Student: The target is a carboxypeptidase regulatory-like domain-containing protein from Planctomycetes bacterium Pan216, possibly just one domain of it. The site spans several strands and neighbouring loops.

The target sequence: MKGLARRRVVGLLLLGLALPACGELMQPSTYPVSGTVTYNGDPLREGVITFHPDNGRAAYGRIKNGHIVDVTTFREGDGALPGHHRVVIEASTEDPNDPFNSFSMLPIEYASPGTSGLEAELTSARGNTLSFELTDREQ

The starting nanobody: EVQLVESGGGLVQAGGSLRLSCAASGSNFRIMNMGWYRQAPGKQRVVVASINAFDSITYSNSVKGRFTISRDNAKNTVYLQMNSLKPEDTAVYYCWLRFMGKPPYWGQGTQVTVSS

Computed backbone of the complex, before any changes:
């Protein structure tokens, strides 16, 4: 029965403790997101969509010809966290001679999670296929 | 929170070539607009080239046909290939990245010097 509690192999255990900070590299599960976006009934040709969860990292996607593609949180195309999200949609055109001189193609309210009025409930149990019908907002 | 690191500048003779690189940190690279400005001594910073999140590219007239912008989303890197360099191309070259509607992030700049 007499394994020595102070075997010099204890040095191996100390080497294992040399990397105690690696635990923060874990990522929560994310789920695919797809869908469509229209503006005044027409497919939104190009835009960026952001999914702001109540807790955790936001997801970003592109809108191409009215379709939400490449929604990403941690690794390209991995989707978004489950739960409630406030959604932001932005589209602009840019002056070719001044890339910082751009014009929004959408009402400004869609550019902020507090004003967009856009929401999504994302789940792991089914495909997250969304539909956003944007309009000129009357104030 | 986006950090940009330019590289690839240096001294080159007229007619030569250089390739600038700009490596970015952050998960948002794919959806950003990005590009290059330059600033010659005593001059204002001016546009060189840009590429948007949908791969639409624009060049200033002074560099069209000689410079090529590209990006690699897997490496979070934007490039500027500069061919047929002229003394007039001597400047500090800055990369920038911008999420639409937000202020740009700027790199520290890299010196390009073209001797005659």
């Amino acid at each position: 029965m007499k394994g020595l509690a102070r075997r010099r192999v204890v040095g191996l255990l100390l080497l294992g403790l040399a990397l105690p900070a690696c635990g923060e590299l874990m990522q929560p599960s994310t789920y695919p997101v797809s869908g469509t976006v229209t503006y005044n009934g027409d497919p939104l040709r190009e835009g960026v969509i952001t999914f702001h969860p109540d807790n955790g990292r936001a997801a970003y996607g592109r809108i191409k010809n009215g379709h939400i593609v490449d929604v990403t949180t941690f690794r390209e195309g991995d989707g978004a966290l489950p739960g409630h999200h406030r959604v932001v949609i932005e589209a602009s055109t840019e002056d070719p001679n001044d890339p910082f001189n751009s014009f929004s193609m959408l009402p400004i309210e869609y550019a902020s999670p507090g004003t967009s009025g856009l929401e999504a409930e994302l789940t792991s149990a089914r495909g997250n296929t969304l539909s956003f019908e944007l309009t000129d907002r009357e104030q | 929170e986006v950090q940009l690191v330019e590289s690839g500048g240096g001294l080159v003779q007229a007619g030569g070539s250089l390739r600038l690189s700009c490596a970015a940190s952050g998960s948002n690279f794919r959806i950003m607009n990005m590009g290059w400005y330059r600033q010659a001594p005593g001059k204002q910073r001016v546009v060189v080239a840009s590429i948007n999140a949908f791969d639409s590219i624009t060049y200033s007239n002074s560099v069209k046909g000689r410079f090529t912008i590209s990006r690699d989303n897997a490496k979070n890197t934007v490039y500027l290939q500069m061919n047929s360099l002229k003394p007039e191309d001597t400047a500090v070259y800055y990369c920038w990245l911008r999420f639409m509607g937000k202020p740009p992030y700027w790199g520290q700049g890299t010196q390009v010097t073209v001797s005659s």

Tutor: Structures and changes in binding alike are predicted here, not measured. Numbering is sequential along each chain rather than by an antibody scheme. Residues belong to the nanobody unless assigned to the target.

Student: What does Phe54Tyr/Arg98Ile do?

Tutor: Predicted affinity is far lower. In the parent sequence, the best design so far, CDR2's Phe54 rests against target Glu46, Gly47, Arg62 and Lys64, while CDR3's Arg98 hydrogen-bonds to the backbone of target Pro99 and Phe100. An isoleucine side chain cannot make those bonds, a plausible cause, but the variant cannot be placed reliably.

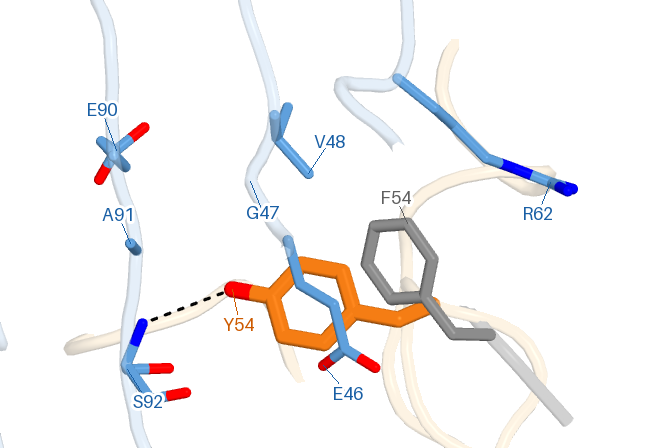
Phe54Tyr near target Glu46 and Arg62, with the old side chain gray, the new one orange and target residues blue. Only one of the repeated predictions is pictured each time, with dashes for its possible hydrogen bonds; the text goes by what most predictions agree on, which may be fewer bonds.

Student: And Arg98His/Phe99Leu?

Tutor: A large predicted loss, again without a trustworthy complex. Histidine may be too short to replace Arg98's bonds, and leucine offers less surface than the Phe99 ring that touches target Val48 and Tyr60.

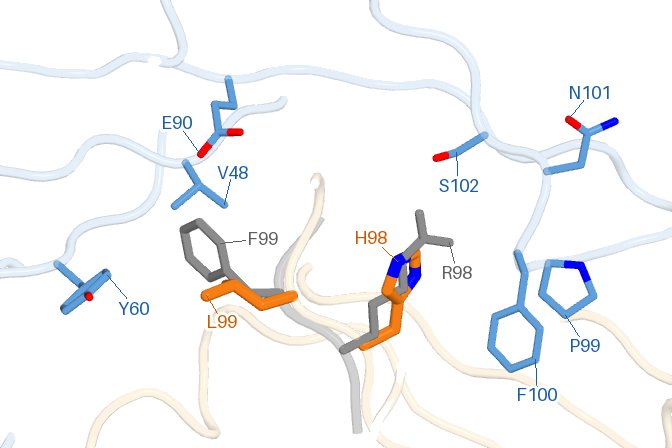
Arg98His/Phe99Leu near target Val48, Tyr60, Pro99 and Phe100.

Student: What about Ser27Glu/Trp96Tyr?

Tutor: Predicted affinity is essentially unchanged, so the parent sequence stays. CDR1's position 27 hardly reaches the target either way. In the framework, tyrosine covers target Pro99 and Phe100 as tryptophan does, suggesting either ring serves.

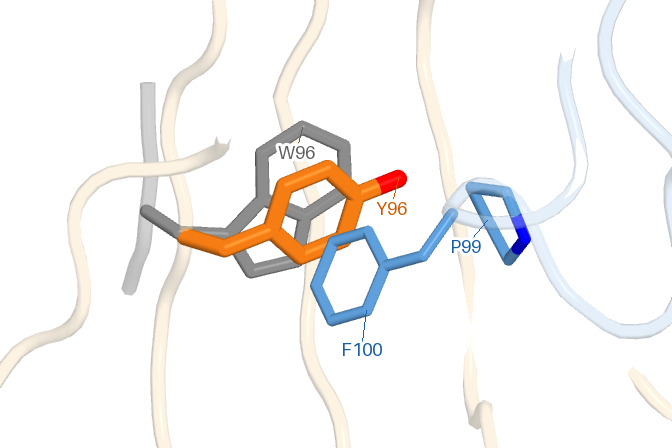
Trp96Tyr beside target Pro99 and Phe100.

Student: How does Arg30Leu/Asn52Asp fare?

Tutor: It underperforms in silico. CDR1's Arg30 gives up its salt bridge to target Glu76, neither new residue makes a lasting contact, and the nanobody shifts. Asn52 in CDR2 grazes target Glu94, so an aspartate there may be repelled.

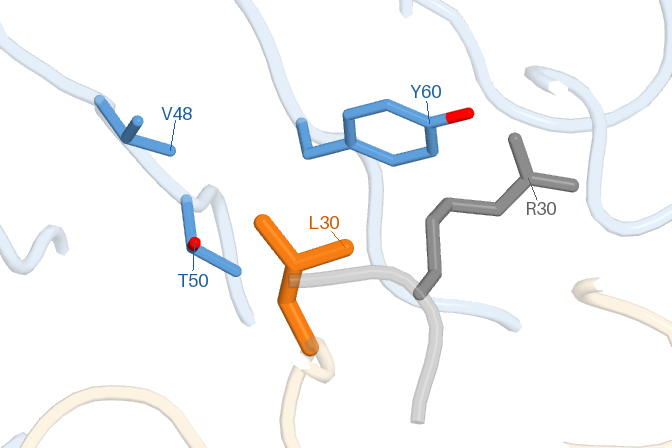
Arg30Leu near target Val48, Thr50 and Tyr60, with the old binder laid onto the new pose.

Student: And Ile57Thr/Gly101Val?

Tutor: This step is predicted to boost binding, and both swaps enter the parent sequence. Position 57 stays off the interface. Gly101 in CDR3 has no stable contact, whereas valine lies against target Ser102 and Phe103. That added nonpolar packing probably helps, though neither swap is tested alone.

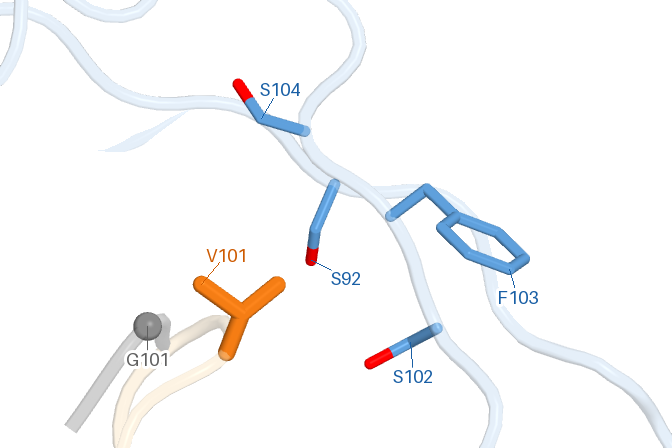
Gly101Val beside target Ser102 and Phe103.

Student: What comes of Ala53Ile/Met100Phe?

Tutor: Predicted affinity is lower. Where Ala53 now only brushes target Arg62, Ile53 adds packing and a backbone hydrogen bond. CDR3's Met100 touches target Val48, Glu90 and Ala91; phenylalanine exchanges the Val48 contact for target Ser92 and Ser104. A rigid ring may fit these strands less well than flexible methionine.

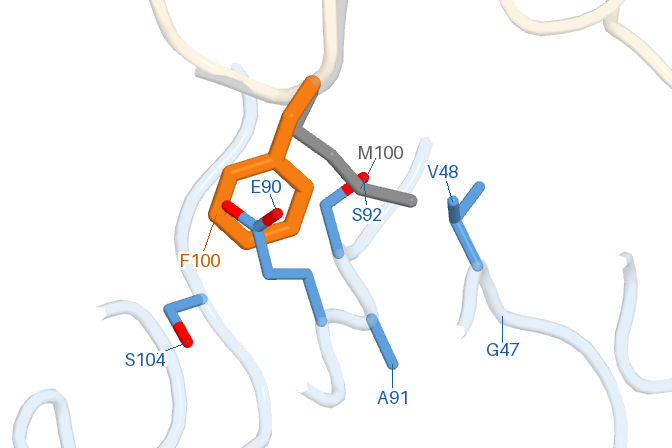
Met100Phe among target Val48, Glu90, Ala91, Ser92 and Ser104.

Student: And Ser50Val/Phe54Ile?

Tutor: It underperforms badly in silico. Val50 sits more firmly against target Pro99, but Ile54 loses target Gly47, and Phe99 leaves target Val48. A branched side chain may be a poor substitute for the flat ring at 54.

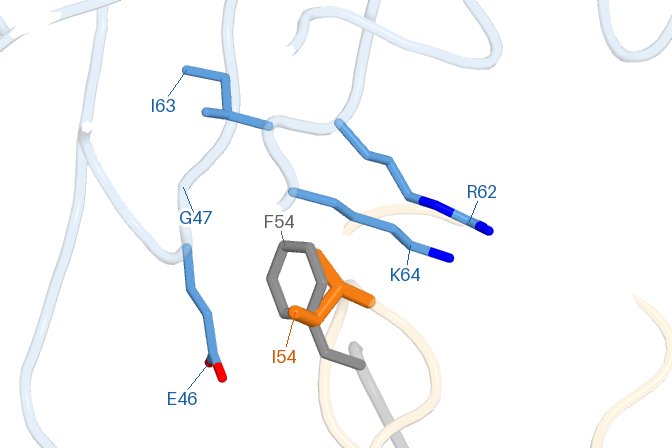
Phe54Ile beside target Glu46, Gly47, Arg62 and Lys64.

Student: What about Asn28Ile/Met100Phe?

Tutor: The predicted loss is large. Position 28 touches target Tyr60 either way. The new ring again misses target Val48, while Phe99 loses target Glu90 and Val101 loses target Phe103, suggesting that it unsettles its CDR3 neighbours.

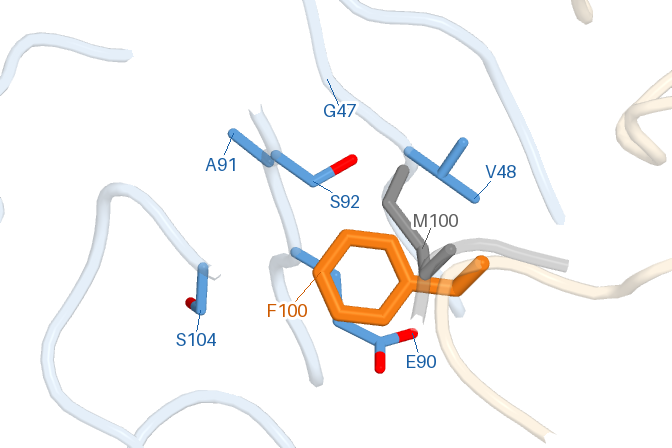
Met100Phe near target Val48, Glu90, Ala91 and Ser92.

Student: And Arg30Ser/Met100Phe?

Tutor: Predicted affinity is much lower. Serine cannot keep the salt bridge to target Glu76, and the same CDR3 contacts disappear. Met100Phe now appears in three losing pairs, which makes it suspect without isolating it.

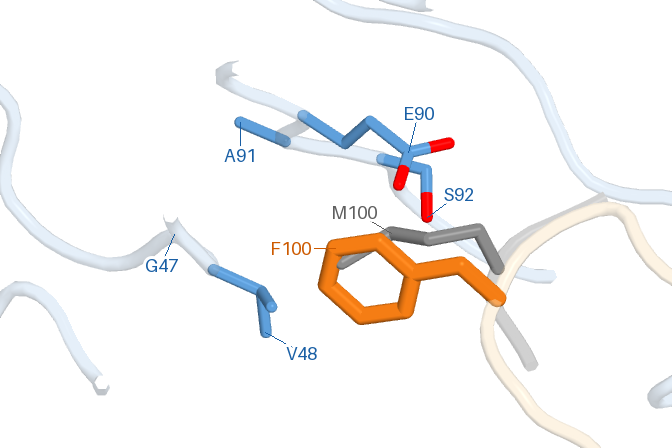
Met100Phe beside target Gly47, Val48, Glu90 and Ala91.

Student: How does Thr58Ile/Phe99Asp do?

Tutor: It is predicted to diminish binding. Position 58 moves from target Pro96 to Pro99. Aspartate loses the ring's contacts with target Val48 and Glu90, perhaps because a short acid suits neither a nonpolar neighbour nor another acid. Arg98 also loses one bond to the target backbone.

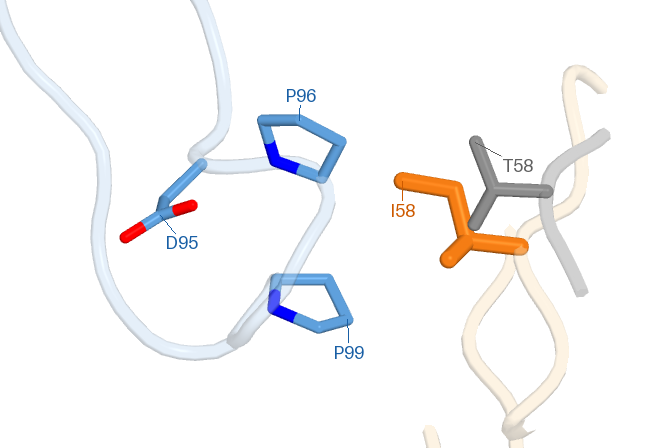
Thr58Ile near target Pro96 and Pro99.

Student: And Asn33Tyr/Pro104Arg?

Tutor: A predicted loss. Arg104 keeps proline's contact with target Phe100 and adds a hydrogen bond to target Asn101. However, Tyr33 drops asparagine's bond to target Glu94, and Arg30's salt bridge goes, which may outweigh the additions.

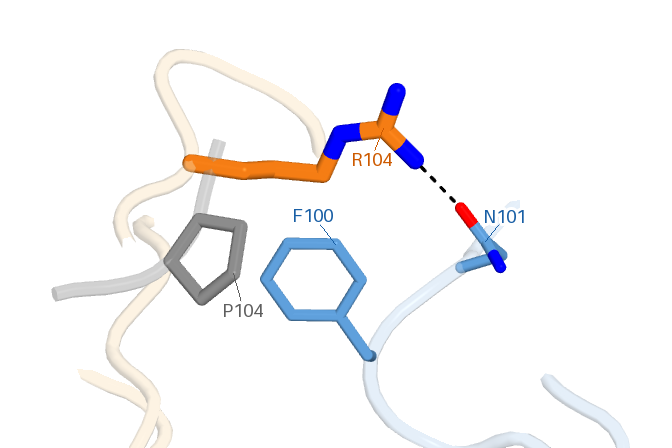
Pro104Arg beside target Phe100 and Asn101.

Student: What does Asn52Arg/Ala53Ile do?

Tutor: It outperforms the parent sequence in silico, and both swaps are carried forward. Asn52 merely touches target Glu94, but the long, positive arginine forms salt bridges with target Glu46 and Glu94 and hydrogen-bonds to the backbone of target Ser92. Ile53 nestles against target Glu46 and Arg62, with a backbone hydrogen bond to the latter. Since Ala53Ile also appears in a losing step, arginine seems the likelier driver, but their shares are unresolved.

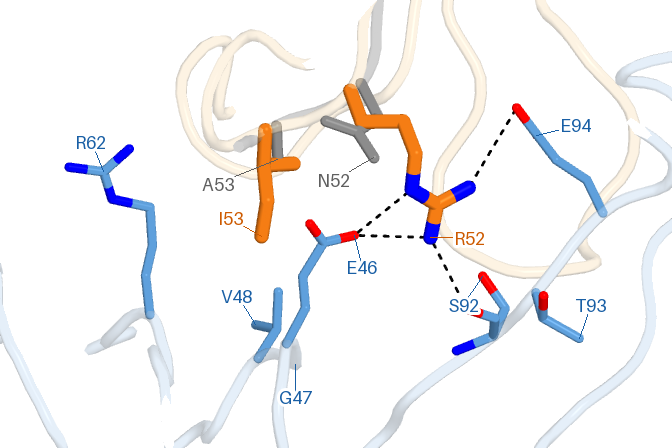
Asn52Arg/Ala53Ile among target Glu46, Arg62, Ser92 and Glu94.

Student: And Phe54Tyr/Arg98Glu?

Tutor: This is predicted to diminish binding sharply, and no dependable pose emerges. Arg98 now bonds to target Ser102 as well as the loop backbone, and glutamate reverses its charge and removes its hydrogen-bond donors. Phe54Tyr only ever accompanies an Arg98 swap, so its own effect is unknown.

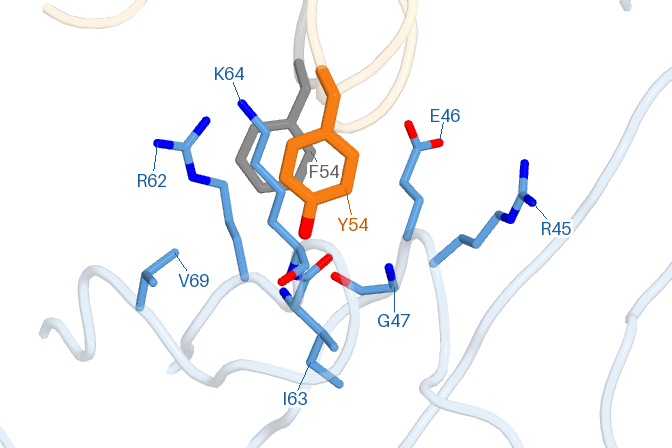
Phe54Tyr near target Glu46, Arg62, Ile63 and Lys64, with the variant laid onto the earlier design's pose.

Student: What about Ile53Leu/Val101Asn?

Tutor: Predicted affinity is lower. Leucine spreads onto target Gly47 and Val48 but lacks the backbone bond to target Arg62. Polar Asn101 only skims target Ser102 and Phe103, where valine fits closely. Either change could be responsible.

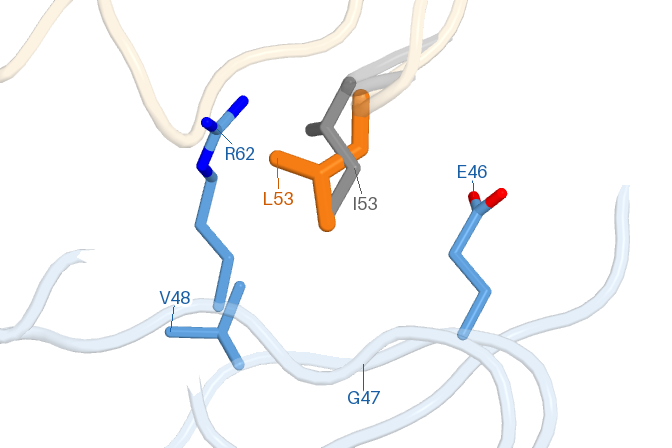
Ile53Leu beside target Glu46, Gly47, Val48 and Arg62.

Student: And Arg30His/Asn33Lys?

Tutor: The pair underperforms in silico. Arg30, by now without its salt bridge, sits near the like-charged target Arg62, whereas histidine bonds to the backbone of target Tyr60 and Asp70. Lys33 turns a glancing contact with target Glu94 into a salt bridge. These contacts look favorable and do not explain the result.

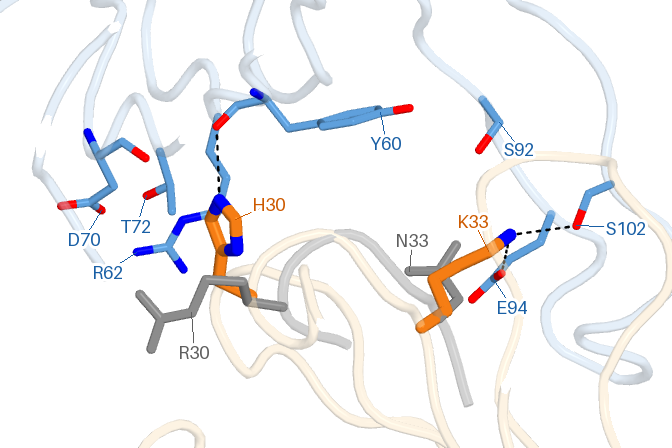
Arg30His/Asn33Lys near target Tyr60, Arg62, Asp70 and Glu94.

Student: Which design is best overall?

Tutor: The one carrying Asn52Arg/Ala53Ile/Ile57Thr/Gly101Val. Its predicted affinity is far higher than the starting nanobody's, and its interface is confidently modelled.

Its sequence: EVQLVESGGGLVQAGGSLRLSCAASGSNFRIMNMGWYRQAPGKQRVVVASIRIFDSTTYSNSVKGRFTISRDNAKNTVYLQMNSLKPEDTAVYYCWLRFMVKPPYWGQGTQVTVSS

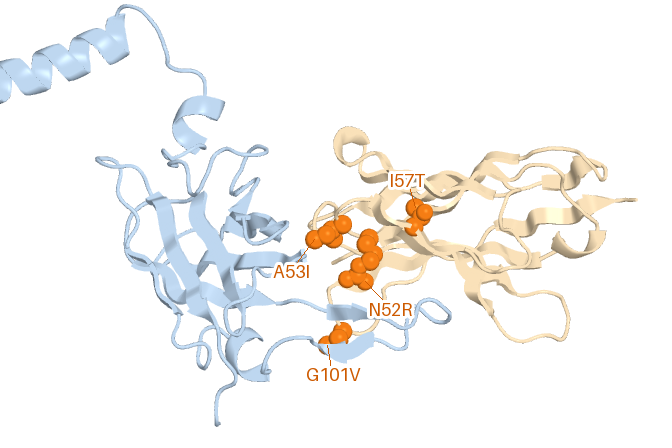
The final complex, with the target pale blue, the binder pale orange and side chains that differ from the start as orange spheres.

Student: So what does this target want from a binder?

Tutor: On the target loop around Pro99 and Phe100, the predictions favor Arg98 bonding to the backbone, surrounded by the framework rings of Tyr37, Trp106 and tryptophan or tyrosine at 96. On the strands, they favor arginine at 52 between target Glu46 and Glu94, with Ile53 and Phe54 against target Arg62. CDR3 does best with Phe99 and flexible Met100 over target Val48 and Glu90, and compact, nonpolar Val101 beside target Phe103.

They disfavor replacing Arg98 or Arg30, acids at 52 or 99, isoleucine at 54 and phenylalanine at 100. Because every step pairs two swaps, each single-position preference remains an inference.